Side chains at the interface between a minibinder and sigma-70 region 4

A phenylalanine stands at one end of the binding site on our target, region 4 of sigma-70 from Erysipelotrichales. Beyond its ring runs a largely helical surface of nonpolar side chains interspersed with charges. All structures and binding effects described here come from computation, and none is an experimental measurement.

Target sequence: MRYGYLYTRKHMTMRFILESYQSDSELKECYLRLMEIQDSEINTSFLKRDLIRINDNLEFVENRIEKLPDRERELLYDVYMKKECATIEDLRNKYKSTQQDCYKKIRKAIIKFSELDELMYE

Starting binder, 86 residues: GSAREMNRNTTQIFLIVLRETRKLEAALAEVGDPGSPEAARLRPELAFLADLADKLKAHLRILAPHAGELSPEERAAFEAVARRYL

Computed backbone of the complex, before any changes:
């Protein structure tokens, strides 16, 4: 169990999008290079469609994470968006916390990320 | 952006990368001189495709828990890839 029980479907979806962020960033660079290869037999339609999805997802995460309080924003950036994502050891050292407490912090940050619409007061 | 669409696209792009890798491997095998300009051109392209294949496999492993959302045809393609390459 990665970050606790009782996640709603929305929380699991948001965690999945966060977990995909770094992979999507890397794939974007690779797809652009793949389309530059002179071999005309590469079907670029799947690449172009997936680039649209990737850009939408990257933008979604980047815009949404900016709405978080600084602590949660920094934590999720370290775990999911940094070029070399923080290991649990990195987090233990940075936050001077146990592994268990670091996982709890990540879980709470994912929940806040997922519930931003529900936490906004107009 | 659903997990279904991501899985379908990633699976298909992975299969494209495998096909192109096999084509370039065959082209490299046809080159007699490993020091030739053609061999020197092909090796970086093969290295890039290998790296991309690894990245696509990593992405498919992230998508695997969501494979239940796929249509039967999409799931069969994904599962064939997963069985052989993941």
């Amino acid at each position: 169990m990665r970050y606790g029980y009782l996640y709603t479907r929305k929380h699991m979806t948001m965690r999945f999008i966060l977990e995909s962020y770094q992979s999507d960033s890397e794939l974007k660079e690779c797809y652009l290079r793949l389309m530059e290869i002179q071999d005309s037999e590469i079907n670029t339609s799947f690449l172009k469609r997936d680039l649209i999805r990737i850009n939408d997802n990257l933008e979604f995460v980047e815009n949404r994470i900016e709405k978080l309080p600084d602590r949660e924003r920094e934590l999720l950036y370290d775990v999911y968006m940094k070029k070399e994502c923080a290991t649990i050891e990195d987090l233990r050292n940075k936050y001077k916390s146990t592994q268990q407490d670091c996982y709890k912090k990540i879980r709470k940050a994912i929940i806040k990320f997922s519930e931003l619409d529900e936490l906004m007061y107009e | 952006g659903s997990a279904r669409e991501m899985n379908r696209n990633t699976t298909q792009i992975f299969l494209i990368v495998l096909r192109e890798t096999r084509k370039l491997e065959a082209a490299l095998a046809e080159v007699g001189d490993p020091g030739s300009p053609e061999a020197a051109r092909l090796r970086p392209e093969l290295a890039f495709l290998a790296d991309l294949a690894d990245k696509l496999k990593a992405h498919l492993r992230i998508l695997a828990p969501h494979a239940g959302e796929l249509s039967p045809e999409e799931r069969a393609a994904f599962e064939a890839v997963a069985r052989r390459y993941l």

The binder meets this surface with two helices. The first sets Ile13 against target Tyr31, Phe46, Leu47 and Asp50, and the second lays Phe48, Leu52 and Leu56 along the target helix that includes Leu27 through Ile37. Both contribute side chains around the target's Phe16. Each variant is made from, and compared with, the best design so far, called the parent.

His59→Lys changes a residue of the binder's second helix that rests on target Ser23 and Leu27. In this mutant, predicted binding is preserved. The lysine keeps Leu27, hydrogen-bonds to target Ser20 and Ser23 and forms a salt bridge with Asp24. These gains may be offset by its proximity to the target's positive Arg53 and by binder Leu56 losing touch with target Tyr31. The parent stays.

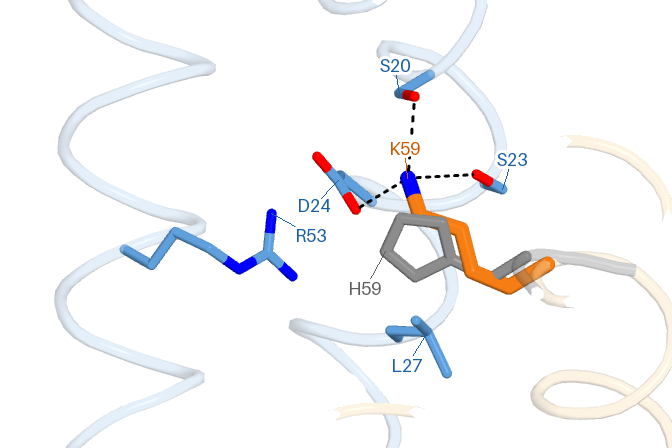
His59→Lys, with the old side chain in gray, the new one in orange, and target Ser20, Ser23, Asp24, Leu27 and Arg53 in blue. Only one of the repeated predictions is pictured each time, with dashes for its possible hydrogen bonds; the discussion ignores those that don't recur across predictions.

Phe48→His replaces a ring on the second helix that covers target Cys30, Arg33, Leu34 and Ile37. Grafting it onto the parent greatly loosens the predicted grip, and it is dropped. No reliable bound arrangement emerges. Histidine is smaller and more polar than phenylalanine, so it probably makes a poor cover for this mostly greasy patch.

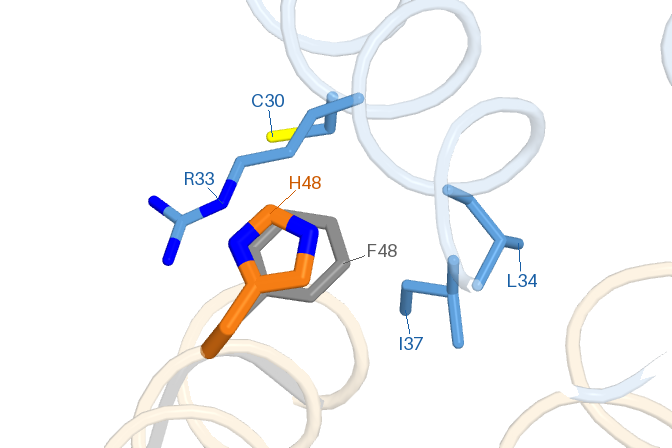
Phe48→His, laid onto the parent's pose, beside target Cys30, Arg33, Leu34 and Ile37.

Lys23→Tyr and His59→Tyr come together. Binder Lys23, on the first helix, only grazes target Glu41, while His59 lies on target Ser23 and Leu27. This form is predicted to grip far less tightly and is set aside. Its placement on the target is uncertain, and the loss cannot be assigned to either tyrosine.

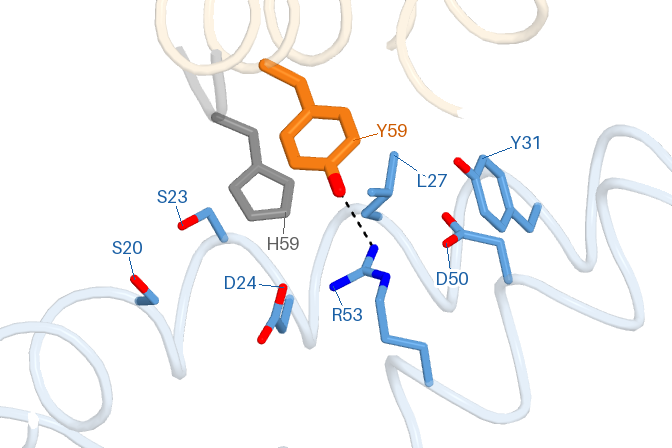
His59→Tyr among target Ser20, Ser23, Asp24, Leu27, Tyr31, Asp50 and Arg53.

Val17→Leu enlarges a side chain on the first helix that just brushes target Leu34. Predicted binding is sharply diminished, so valine stays. There is no dependable model of the complex to explain why, but leucine may need more room than the position offers. A light contact does not always mean spare space.

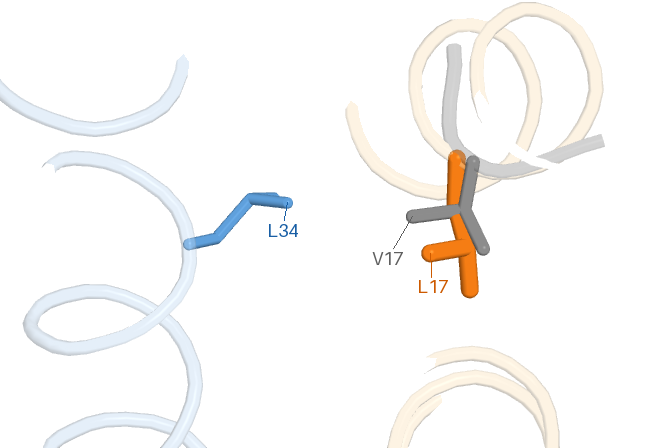
Val17→Leu, laid onto the parent's pose, near target Leu34.

Ile13→Leu moves a branch in the binder side chain nestled among target Tyr31, Phe46, Leu47 and Asp50. The change loosens the modelled grip and is not kept. Leucine retains the nonpolar partners but loses Asp50. Binder Asn9 also fits less closely against that aspartate, and binder Leu56 parts from target Tyr31. Since the two isomers are similarly hydrophobic, shape is the likely cause.

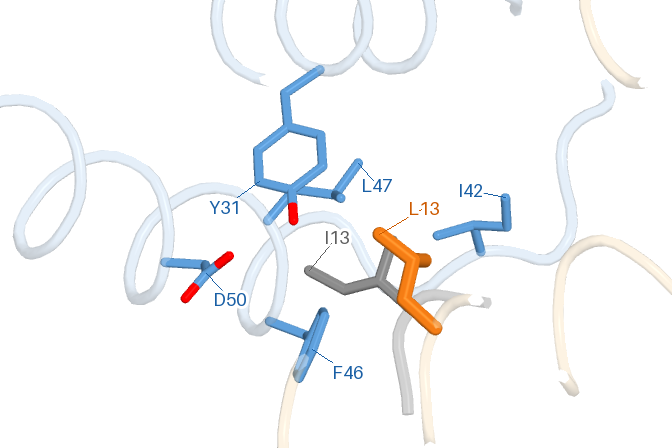
Ile13→Leu with target Tyr31, Ile42, Phe46, Leu47 and Asp50.

Arg8→Trp is paired with Phe48→Trp. Binder Arg8, on the first helix, sits near the similarly charged target Arg49, and Phe48 covers the patch around target Leu34. This form is expected to grip about as tightly as the parent, which stays. Trp8 finds no lasting partner, Trp48 keeps target Cys30, Arg33 and Leu34 but not Ile37, and binder Asn9 loses its hydrogen bond to target Asp50. Position 48 seems to accept a large hydrophobic ring, although the two mutations could be offsetting each other.

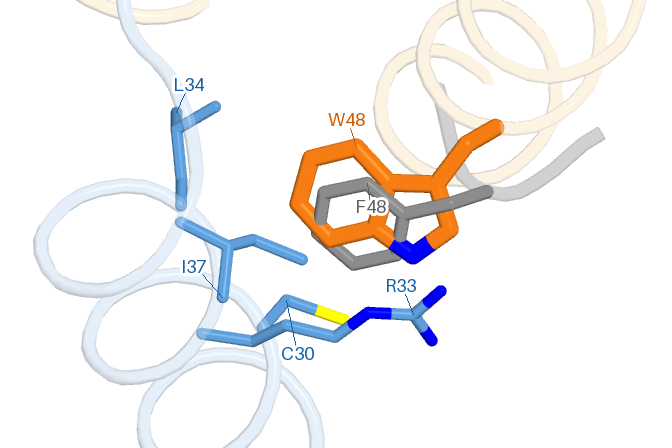
Phe48→Trp beside target Cys30, Arg33, Leu34 and Ile37.

Pro44→Asp and His59→Lys both fall on the second helix, where the proline lightly touches target Arg33 and the histidine rests on target Ser23 and Leu27. Predicted binding is enhanced, and this mutant becomes the parent. Asp44 forms a salt bridge with Arg33, while Lys59 pairs with target Asp24 and Asp50 and stays on Leu27, still near Arg53. The first helix trades contacts too: binder Ile16 and Arg19 gain target Asn43, while Ala3 leaves target Phe16 and Asn9 loses its hydrogen bond to target Asp50. Because His59→Lys alone makes little difference, the gain probably comes from Asp44, either independently or together with the lysine.

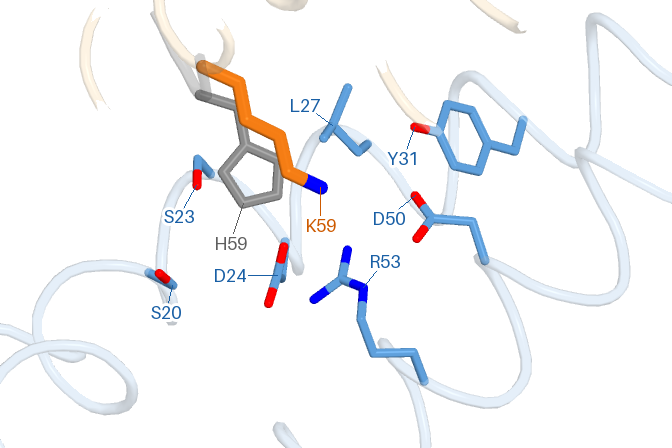
His59→Lys among target Ser20, Ser23, Asp24, Leu27, Tyr31, Asp50 and Arg53.

Ile13→Met accompanies Leu63→Gly. Binder Ile13 occupies the hollow by target Tyr31 and Phe46, and Leu63, late in the second helix, now only skims target Phe16. Grafting the pair onto the parent greatly loosens its predicted grip, and neither is kept. The complex cannot be modelled with confidence. A flexible methionine may fit the hollow poorly, and glycine may destabilize the helix, but this variant cannot separate the two.

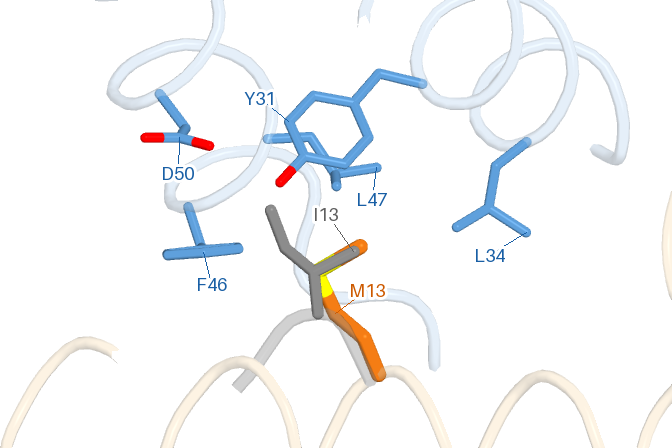
Ile13→Met with target Tyr31, Leu34, Phe46, Leu47 and Asp50.

Leu56→Trp alters the second helix where it leans on target Leu27 and Tyr31. The tryptophan form is predicted to grip far less tightly and is discarded. No trustworthy pose results, plausibly because the double ring is too large for the space between binder and target.

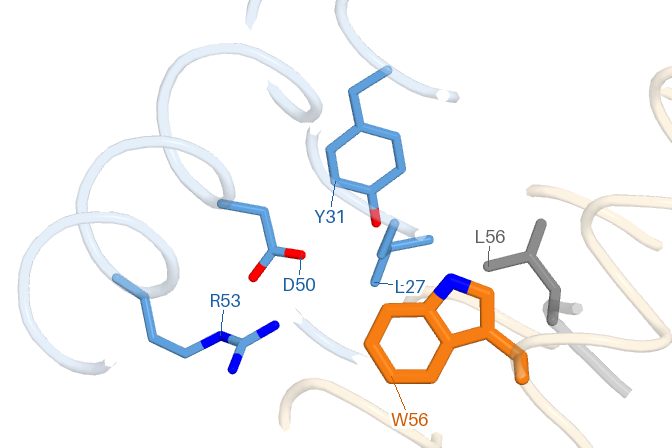
Leu56→Trp near target Leu27, Tyr31, Asp50 and Arg53.

Leu56→Phe puts a single ring in place of the same leucine, facing target Leu27 and Tyr31. Predicted binding is greatly diminished, so leucine remains. The bound position is again unresolved. Phenylalanine is amply hydrophobic, which suggests that the trouble is the bulk or flat shape of an aromatic ring.

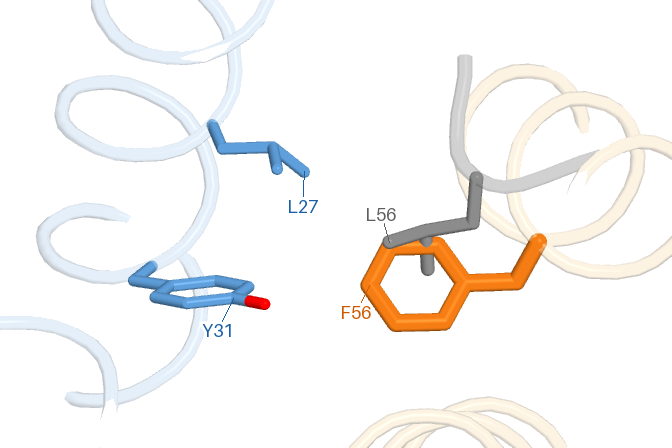
Leu56→Phe beside target Leu27 and Tyr31.

Leu24→Lys changes a residue on the first helix that has no consistent contact with the target. Adding it improves the predicted grip, and the variant becomes the parent. The lysine lies against target Ile37 and hydrogen-bonds to its backbone. Its build probably explains the gain, since the hydrocarbon stem suits a nonpolar neighbor and the amine can donate to a carbonyl. Elsewhere, binder Ala3 regains target Phe16, Glu5 meets target Arg53 and Asn9 meets target Phe46, while hydrogen bonds to target Gln38 and Asn43 lapse.

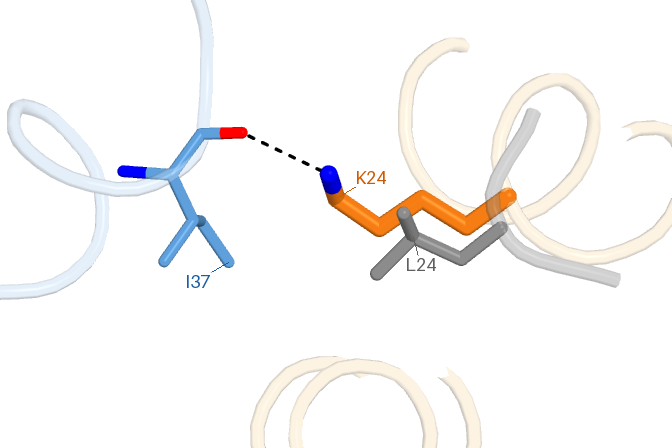
Leu24→Lys beside target Ile37.

Ile62→Trp lies near the end of the second helix, where isoleucine scarcely reaches target Phe16. This form is predicted to grip more tightly and takes over as parent. The tryptophan spreads across target Phe16, Glu19 and Ser20, and binder Leu56 settles against target Tyr31. There appears to be room here for a broad ring to cover surface that isoleucine leaves open.

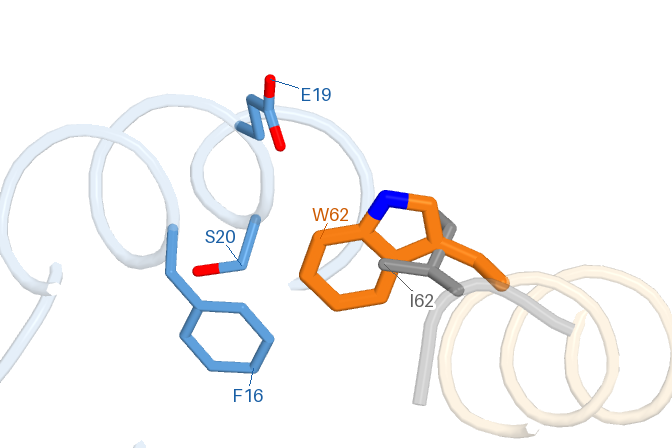
Ile62→Trp with target Phe16, Glu19 and Ser20.

Ile16→Leu is combined with Leu63→Phe. The binder's Ile16, on the first helix, contacts target Asn43, and its Leu63 contacts target Phe16. Predicted binding is diminished, and the parent stays. Leu16 makes only glancing contact with target Leu34, Gln38 and Leu47, while Phe63 keeps Phe16 without adding a partner. Looser packing at binder position 16 is a plausible cause, though neither mutation is tested alone.

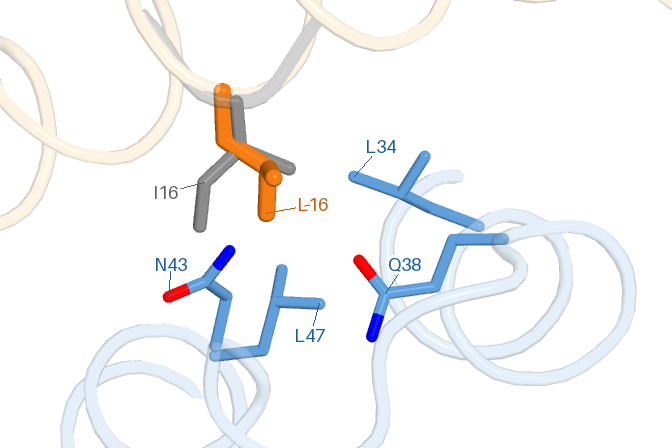
Ile16→Leu among target Leu34, Gln38, Asn43 and Leu47.

Ala3→Pro sits at the start of the first helix, against target Phe16. Introducing it leaves the predicted grip essentially unchanged, and it is not carried forward. Proline makes the same contact. It is probably tolerated because the first turn of a helix does not need the backbone amide hydrogen that proline lacks.

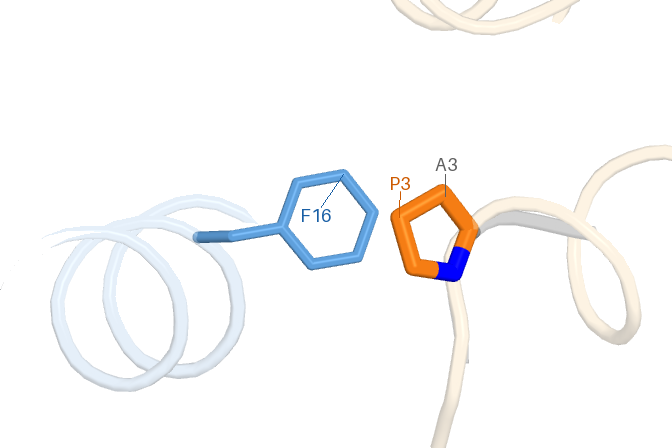
Ala3→Pro beside target Phe16.

Leu56→Trp is now made in the parent carrying Lys24 and Trp62, where the leucine touches target Leu27 and Tyr31. This form is expected to grip much less tightly and is dropped. Tryptophan keeps Leu27 but loses Tyr31, and the binder shifts. Its Ala3 and Met6 leave target Phe16, and its Glu5 leaves target Arg53. New contacts, including a salt bridge from binder Lys24 to target Asp39, apparently do not compensate. The ring seems to lever the binder out of place.

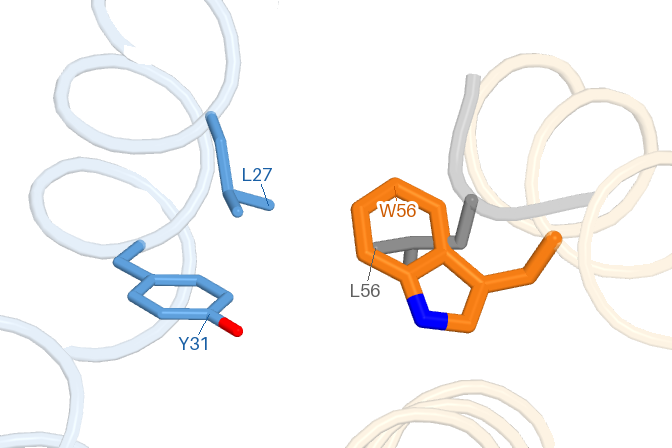
Leu56→Trp with target Leu27 and Tyr31.

Ser2→Tyr changes the tip of the first helix, which is in faint contact with target Phe16 and Asn57. Predicted binding is preserved, and the parent stays. Tyrosine lies against target Thr13, Phe16, Ile17 and Asn57. The contacts do not explain why this wider coverage brings no clear gain.

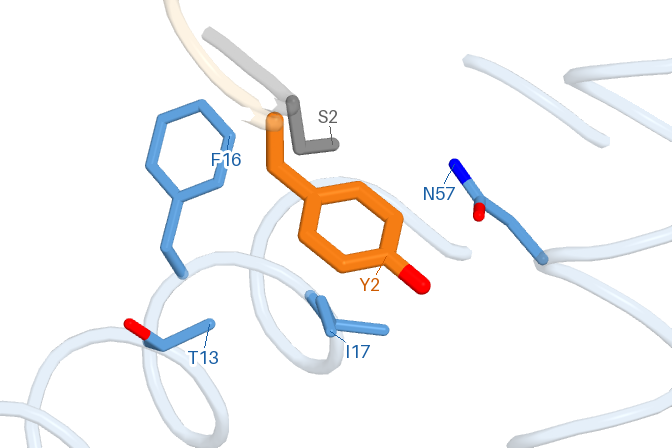
Ser2→Tyr among target Thr13, Phe16, Ile17 and Asn57.

The best design overall carries Leu24→Lys, Pro44→Asp, His59→Lys and Ile62→Trp. It is predicted to bind far better than the starting binder, and its interface is modelled with confidence.

Final sequence: GSAREMNRNTTQIFLIVLRETRKKEAALAEVGDPGSPEAARLRDELAFLADLADKLKAKLRWLAPHAGELSPEERAAFEAVARRYL

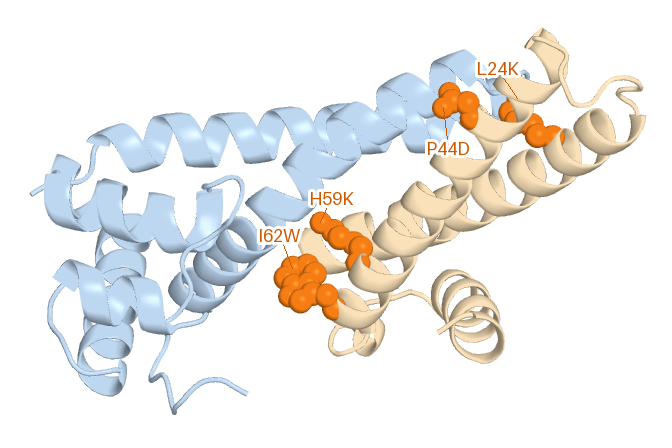
The whole final complex, with the target in pale blue, the binder in pale orange, and side chains that differ from the start as orange spheres.

Against this target, the predictions favor a closely fitted nonpolar core. That means isoleucine at binder position 13, facing target Tyr31, Phe46 and Leu47, a large hydrophobic ring at 48, over target Leu34, and leucine at 56, against target Leu27 and Tyr31. Binder Val17 is best retained, as is Ile16 on less direct evidence. Around the core, they favor tryptophan at 62 to cover target Phe16, lysine at 24 to reach the backbone of target Ile37, and aspartate at 44 opposite target Arg33, accompanied by lysine at 59 opposite target Asp24. They argue against aromatic rings at binder position 56, histidine at 48 and seemingly mild swaps to leucine at 13 or 17, and they show no clear benefit from tyrosine at 2 or proline at 3.